# Designing a minibinder for an Acidimicrobiales RNA polymerase sigma factor

Target, possibly a single domain of the protein: MTTDADIDATPASSDEGAFALIVEEHSAAVYRLARSVVRDPALADDVTQDTFIKVWKHLDSFRGESSLRSWILRIAHNTAVSTLRKIRDSATDPAKLPEVSDPIGTTRVVEGRIAADELRDALEELDELTRSIVVLREVEGMSYDDIASTLDVPIPTVKTRLLRARRRLATMLDEWRPDGAMS

Starting binder: MSKKEIKKLLEKFFELLDDYLEAEKIAKEKGEDEEDKVDEYLDNRPTGEKKEASKELFKEVLEN

Co-folded model of the target and the binder:
């Protein structure tokens, strides 16, 4: 008897279930990219949440011109950069930026924590775009085409920045090489 | 993850970096597009373990 009323009740529940699967599948990658941009875990959580709010709002506009993963990560990167920019703009007031980490540590060989901190510090020496490219390539295993689409840069830019980042990381981390003690 | 495990991942990461740097050198010596040939070179080598170690190392850094 009530066939038309059923339509109103059902699509939202079905859409929410499909969306939950998208969040489950992609949230870790979104968080890692956000962390590479904003560096603060709490801000990265905020960026992650904001990203999926935007994904929900704009999923109907996605036309498959890129992979869904690249499209989601593009929103994540844009959101993270926007957040960082807002914090930088607010930080013309000096009282608002005290908790950006200051890696003073040069006591690098004493504990295993030091090795991971050295890589983190080295990544932070890269500019934001280059760091994002490295993370998408090394962690998410994305192709050059997908990285370029995600970050809205030309493929040659991705290739050049990766090549230079690898050289730079090798230099900055040279002290940690198993067979290369600096004397 | 333990500190010893992290150091082991870093060793594999350095091996992977060295593979990339060597591939760049070879492509440059042949007058080839370094950026295109580096990936082709590494796709033809057994680097899967090194790539997995690199991935795990970066995850540790970015998630913790």
């Amino acid at each position: 008897m009530t066939t038309d009323a059923d339509i109103d009740a059902t699509p939202a529940s079905s859409d929410e279930g499909a969306f939950a699967l998208i969040v489950e599948e992609h949230s870790a990658a979104v968080y890692r990219l956000a962390r590479s941009v904003v560096r603060d875990p709490a801000l990265a959580d905020d960026v992650t949440q904001d990203t999926f709010i935007k994904v929900w709002k704009h999923l109907d506009s996605f036309r498959g011109e890129s992979s869904l993963r690249s499209w989601i990560l593009r929103i994540a990167h844009n959101t993270a950069v926007s957040t960082l920019r807002k914090i930088r703009d607010s930080a013309t007031d000096p009282a608002k930026l005290p908790e950006v980490s200051d890696p003073i540590g040069t006591t690098r060989v004493v504990e295993g924590r030091i090795a991971a901190d050295e890589l983190r510090d080295a990544l932070e020496e890269l500019d934001e775009l280059t760091r994002s490219i490295v993370v998408l390539r090394e962690v998410e295993g994305m192709s050059y085409d997908d990285i370029a689409s995600t970050l809205d840069v030309p493929i040659p830019t991705v290739k050049t920045r990766l090549l230079r980042a690898r050289r730079r990381l090798a230099t900055m981390l040279d002290e940690w090489r198993p067979d290369g003690a600096m004397s | 993850m333990s500190k010893k495990e992290i150091k082991k991942l870093l060793e594999k990461f350095f091996e992977l970096l060295d593979d990339y740097l060597e591939a760049e050198k070879i492509a440059k010596e042949k007058g080839e597009d370094e950026e295109d040939k580096v990936d082709e070179y590494l796709d033809n080598r057994p680097t899967g373990e090194k790539k997995e170690a690199s991935k795990e190392l970066f995850k540790e850094v970015l998630e913790n």

Every structure and binding outcome here is computed, and none is measured.

## Round 1

Q: How does the binder fare with F13->E + E24->D + E35->M + L57->D?

A: Predicted binding is greatly reduced, and the variant has no reliable placement on the target. Binder F13 in helix 1 and L57 in helix 3 originally share target L119, so acids there probably spoil a hydrophobic patch. The swaps also shorten binder E24, which pairs with target R167, and remove loop residue E35's hydrogen bond to target T160. No single swap can be blamed.

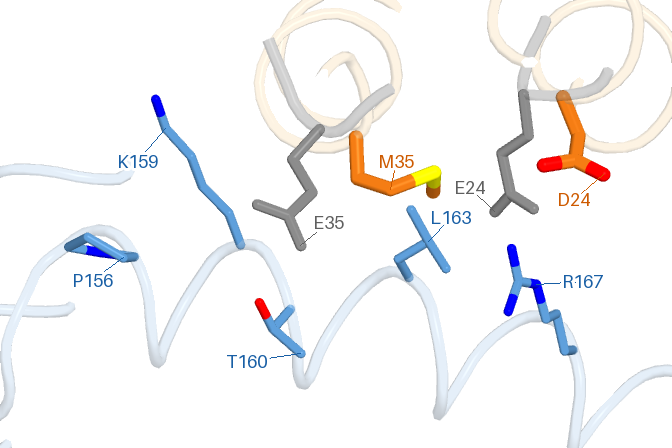
E35->M and E24->D, overlaid on the earlier pose near target K159, T160, L163 and R167, with old side chains gray, new ones orange and target residues blue. Each close-up shows one of several predicted models, with close polar atoms joined by dashes; some don't hold up in repeat predictions, and the text doesn't count them.

## Round 2

Q: What comes of I6->Q + E35->A + D39->M + S54->Y?

A: The swaps greatly reduce predicted binding. Binder Q6 in helix 1 hydrogen-bonds to the backbone of target A115, and Y54 in helix 3 to target E138. In the binder's loop, however, A35 loses target K159 and T160, while M39 gives up a salt bridge to target R137 and a hydrogen bond to Y144. Losing these acids beside a basic surface may outweigh the gains.

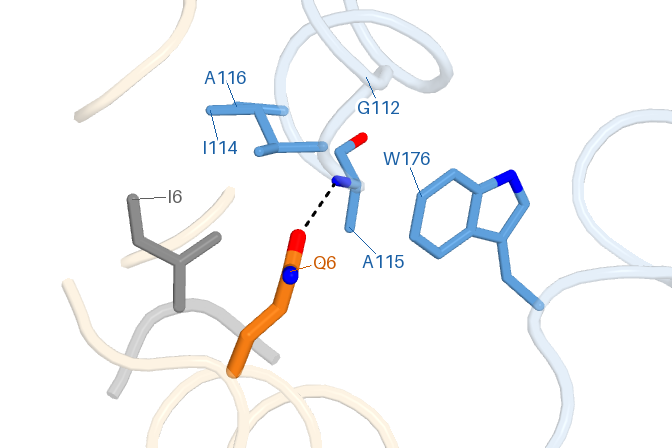
I6->Q beside target I114, A115 and A116.

## Round 3

Q: What is the effect of F13->R + F14->Y + L16->R + E34->Y?

A: Predicted binding is sharply reduced, with no dependable model of the complex. In the starting binder's helix 1, F13 touches target L119 and F14 lies against target L173, W176, R177 and P178. Binder L16 and loop residue E34 only graze the target. A charge at position 13 is again a suspect, though the other swaps may contribute.

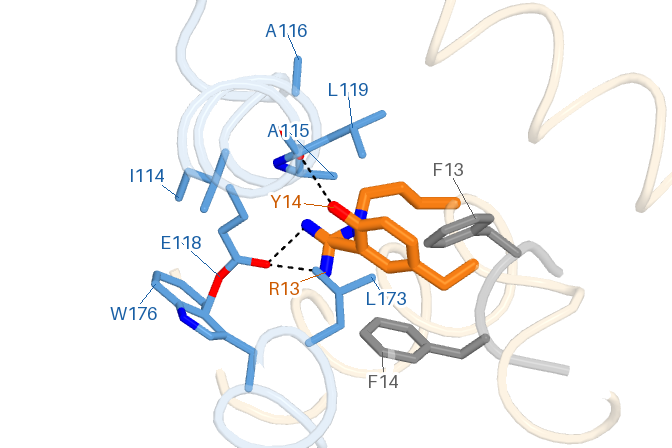
F14->Y and F13->R near target L119, L173 and W176.

## Round 4

Q: Where does D39->N + V61->S leave the design?

A: It leaves predicted binding clearly reduced. Binder N39, similar in shape to aspartate but neutral, loses target R137 and Y144. In helix 3, S61 still meets target L119 and R120 but loses A116 and the backbone hydrogen bond to R120. The missing charge or the smaller, more polar side chain could each be responsible.

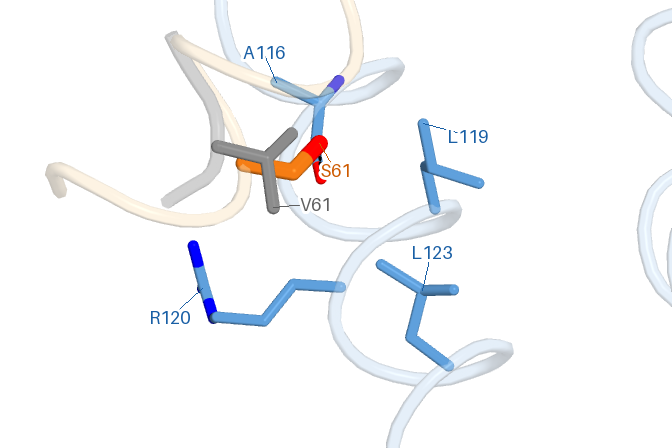
V61->S beside target A116, L119 and R120.

## Round 5

Q: How does F14->H + E35->D + D36->N + L62->W compare with the best design so far?

A: Predicted binding is reduced. Binder W62 in helix 3 keeps leucine's partners and adds target L123. But binder H14 trades target W176, R177 and P178 for a hydrogen bond to D174. In the loop, the shorter D35 loses target T160, and neutral N36 cannot form the salt bridge to target K159. These losses plausibly outweigh the tryptophan's wider reach.

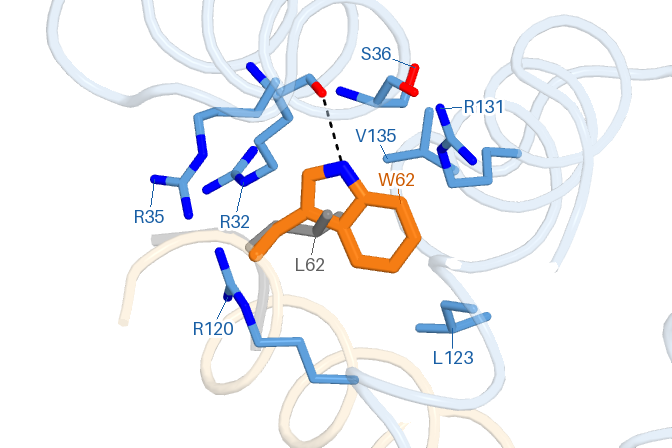
L62->W among target R32, R35, S36, L123 and V135.

## Round 6

Q: What follows from L10->R + L16->F + E24->K + D36->N?

A: Predicted binding is heavily reduced, and the binder's position becomes uncertain. Binder K24 reverses a charge that pairs with target R167, while N36 removes the partner of target K159, so poorer charge matching is a likely cause. Binder L10 and L16 in helix 1 start with only faint contacts, and their share is unknown.

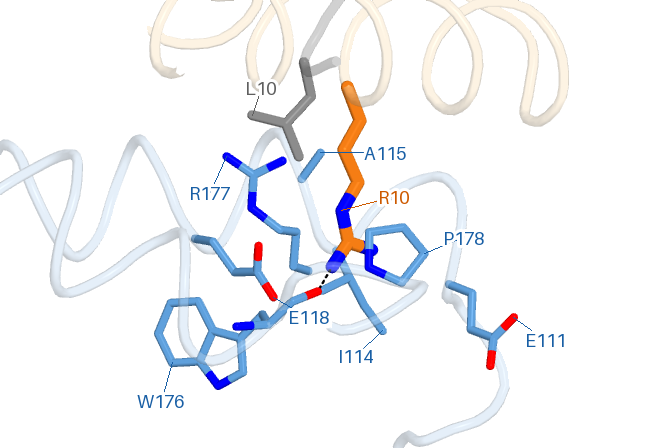
L10->R near target I114, A115 and W176.

## Round 7

Q: What does K7->P + L17->Y do in helix 1?

A: Predicted binding is essentially unchanged. Binder position 7 makes no lasting contact before or after. Binder Y17 keeps target R166 and L169, loses A170 and uses its hydroxyl to bond to E138, while binder K3 loses its salt bridge to target E111. Gains and losses may cancel, and the starting binder remains the best design so far.

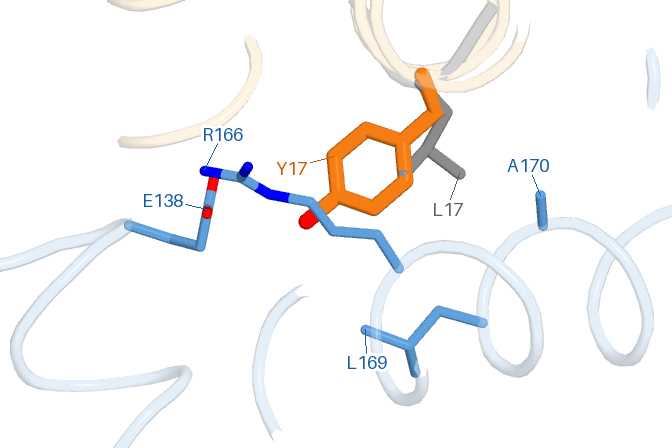
L17->Y among target E138, R166, L169 and A170.

## Round 8

Q: How does helix 3 respond to L57->M + E60->D?

A: Although both swaps are conservative, predicted binding is clearly reduced. Binder L57 rests against target L119, whereas M57 only brushes it, suggesting that branched leucine fits better than flexible methionine. Binder position 60 stays marginal with either acid. Binder K3 also loses target E111 and G112, so the cause is not isolated.

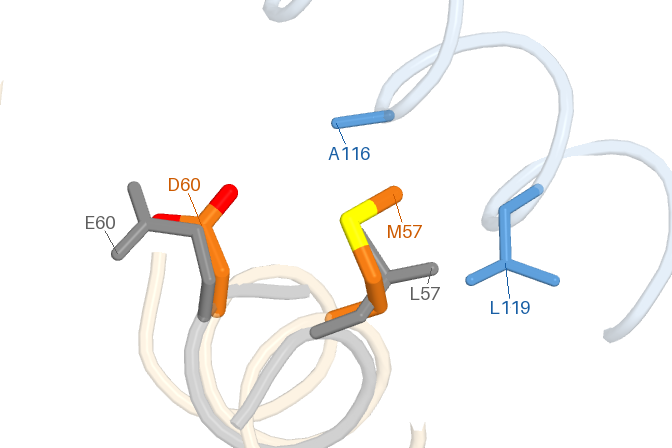
L57->M and E60->D near target A116 and L119.

## Round 9

Q: What results from Y20->H + E24->D + F58->L + K59->M?

A: The result is reduced predicted binding. Binder H20 preserves the hydrogen bond to target R166, but D24 loses the salt bridge to target R167, probably because it is too short. In helix 3, L58 lets go of target L119 and V134. Binder M59 moves from target R32 to V139, removing a like-charge approach without rescuing the design.

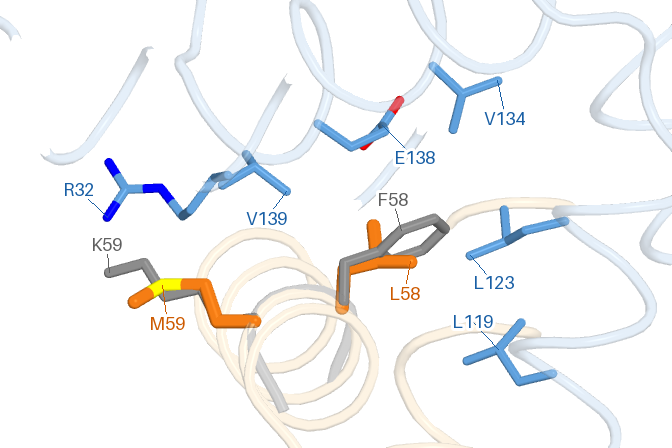
F58->L and K59->M near target R32, L119, L123, V134 and V139.

## Round 10

Q: What happens with F14->I + F58->M?

A: Predicted binding is clearly improved, and both swaps are carried forward. Binder I14 keeps target L173, W176 and R177 while releasing P178. Binder M58 keeps target L123, E138 and V139, exchanging L119 and V134 for V135. Elsewhere, binder K7 reaches target W176 and L10 settles against A115, although binder Y20 and E35 lose hydrogen bonds. Smaller hydrophobic side chains may let the helices seat better, but neither swap is tested alone.

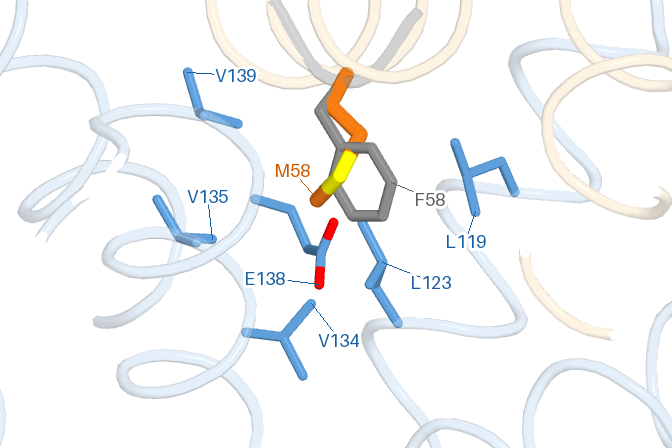
F58->M among target L119, L123, V134, V135, E138 and V139.

## Round 11

Q: How does the new best design so far respond to I6->K + I14->L?

A: Predicted binding is about the same, and the swaps are not kept. Binder L14 meets target L173, W176 and R177 just as isoleucine does, suggesting that either aliphatic shape suits this patch. Binder K6 weakens the contact with target A116, and M58 loses target L123 and V135, with little net effect.

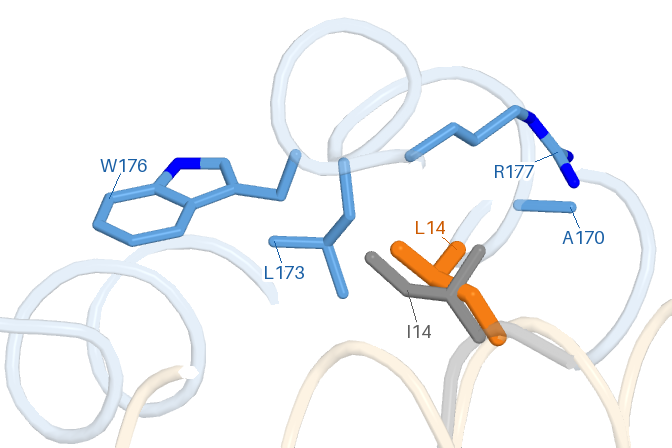
I14->L beside target L173, W176 and R177.

## Round 12

Q: What difference does K59->L + E60->K make?

A: Predicted binding is practically unchanged, so the best design so far stands. Binder L59 in helix 3 still touches target R32 and V139, now without a positive charge near the arginine. Binder K60 loses glutamate's faint contact with target R120. The charge at 59 seems to cost little, unless the two swaps offset each other.

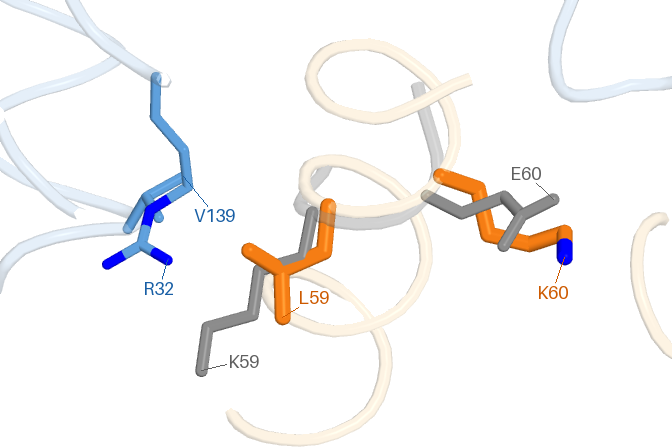
K59->L and E60->K near target R32 and V139.

## Round 13

Q: What is the outcome of I6->Q + E11->Q + D39->P + K55->R?

A: Predicted binding is plainly improved, and all four swaps are carried forward. In binder helix 1, Q6 and Q11 hydrogen-bond to the backbone of target A116 and W176 respectively. In helix 3, R55 does the same at target V139, and binder Y20 gains a bond to target E138. Loop residue D39 has already lost its target contacts, so proline, which grazes target Y144, sacrifices little.

Long polar side chains reaching exposed backbone may explain the gain. Credit belongs to the set, since I6->Q also appears in the much poorer variant of round 2.

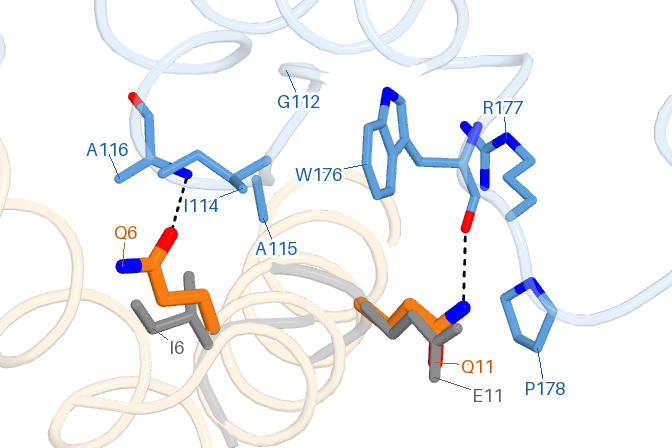
I6->Q and E11->Q near target I114, A116, W176 and P178.

## Round 14

Q: How does the binder do with L10->A + I14->L + S54->R + E60->R?

A: Predicted binding is greatly reduced. Binder A10 keeps target W176 but loses A115 and L173, probably leaving a hydrophobic gap. Binder R54 gains a salt bridge to target E138 but approaches the positive R166, and binder Y20 loses its hold on that glutamate. Binder R60 touches target A116. I14->L is a less likely culprit, given round 11.

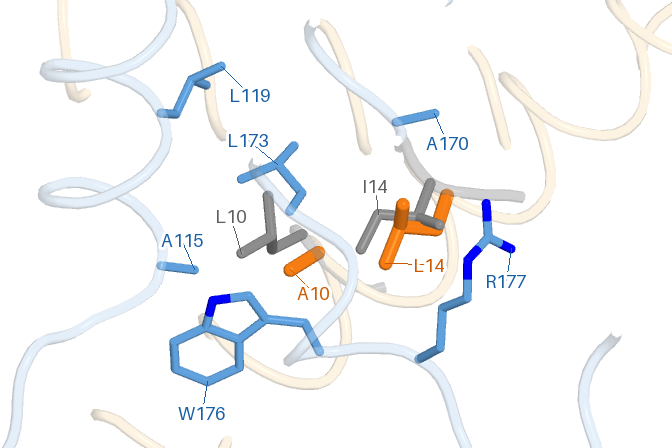
I14->L and L10->A near target A115, L173 and W176.

## Round 15

Q: What does Y20->T + K30->A bring?

A: It brings reduced predicted binding. Binder Y20 in helix 1 lies against target R166 and hydrogen-bonds to E138, while the shorter threonine keeps only R166. Binder position 30 stays clear of the target with either residue, which points to the lost tyrosine as the likelier cause.

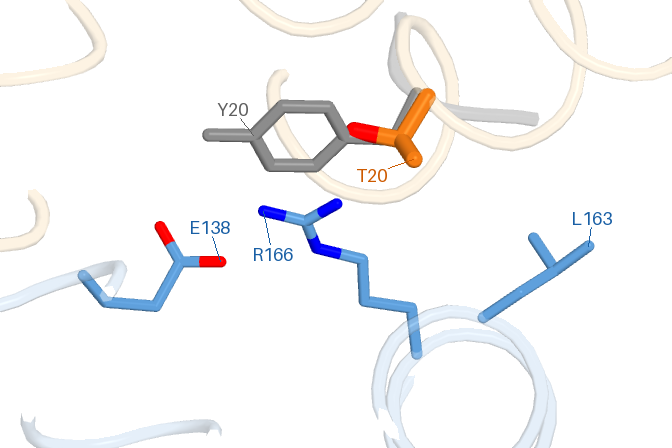
Y20->T beside target E138 and R166.

## Round 16

Q: What happens after I14->W + D43->W?

A: Predicted binding is clearly reduced. Binder W14 bonds to the backbone of target A170 but loses W176. Nearby, binder Q11 and D18 lose their bonds to target W176 and R177, perhaps through crowding. In helix 2, W43 gives up aspartate's salt bridges to target R137 and R166 and its contact with Y144. Either swap could account for the decline.

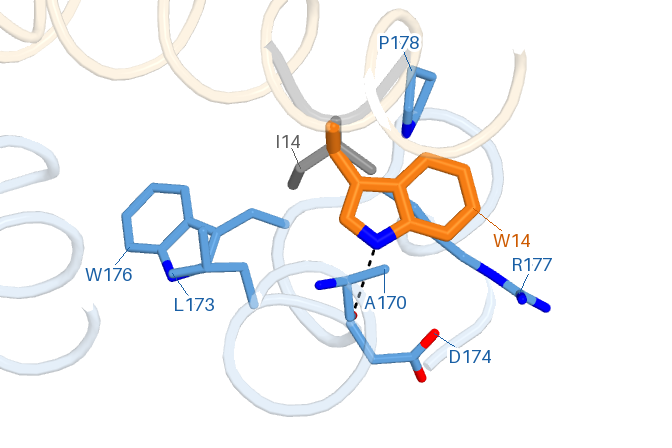
I14->W among target A170, L173, W176 and R177.

## Round 17

Q: How does E24->P + D36->V + R55->H + L57->H turn out?

A: Predicted binding is severely reduced, and no trustworthy arrangement emerges. Binder E24 and D36 both pair with target R167 in the best design so far, and their replacements are uncharged. Proline may also distort helix 1. The histidines replace binder R55's bond to target V139 and L57's hydrophobic contact with target A116 and L119. Their separate effects are unknown.

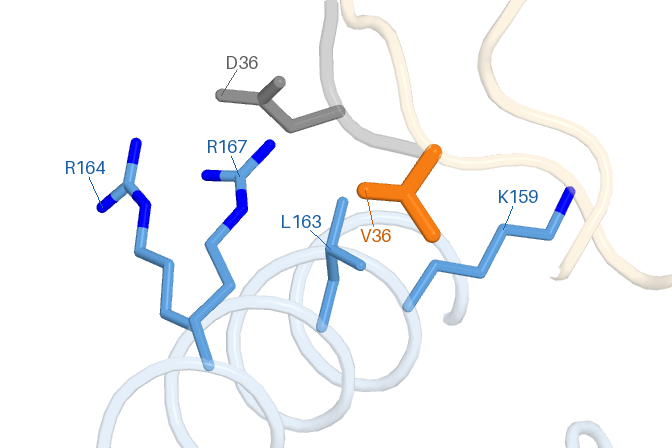
D36->V, overlaid on the earlier pose near target K159, L163 and R167.

## The final design

The overall best comes from round 13 and carries I6->Q + E11->Q + F14->I + D39->P + K55->R + F58->M. Its interface is modelled with confidence, and its predicted binding is greatly improved over the start.

Final binder: MSKKEQKKLLQKFIELLDDYLEAEKIAKEKGEDEEDKVPEYLDNRPTGEKKEASRELMKEVLEN

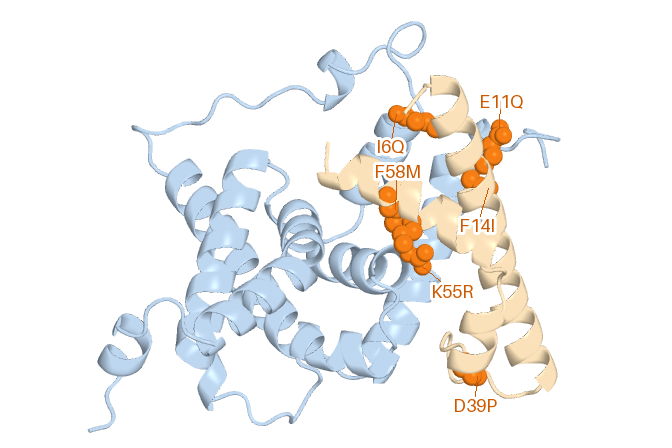
The whole final complex, with the target pale blue, the binder pale orange and side chains that differ from the start as orange spheres.

## What this target wants from a binder

The predictions favor hydrophobic side chains at binder positions 10, 13, 14 and 17, covering target A115, L119, L169, L173 and W176. Isoleucine or leucine suits position 14. In helix 3, they favor binder L57 and V61 against target A116 and L119, with M58 against target V139 and L62 against V135.

The target's basic surface is modelled to pair with acids: binder E24 and D36 with target R167, and binder E40 and D43 with target R137, with D43 also reaching R166. Binder D18 and E63, never varied, pair with target R177 and R32. The best design also uses binder Q6, Q11 and R55 to bond to target backbone, and Y20 to reach target E138.

The predictions disfavor variants with a charge at binder 13, a charged or polar residue at 57, less bulk at 10 or 20, tryptophan at 14, or loss of the acids at 24, 36 and 43. Because swaps are always tested in combination, each of these preferences remains an inference.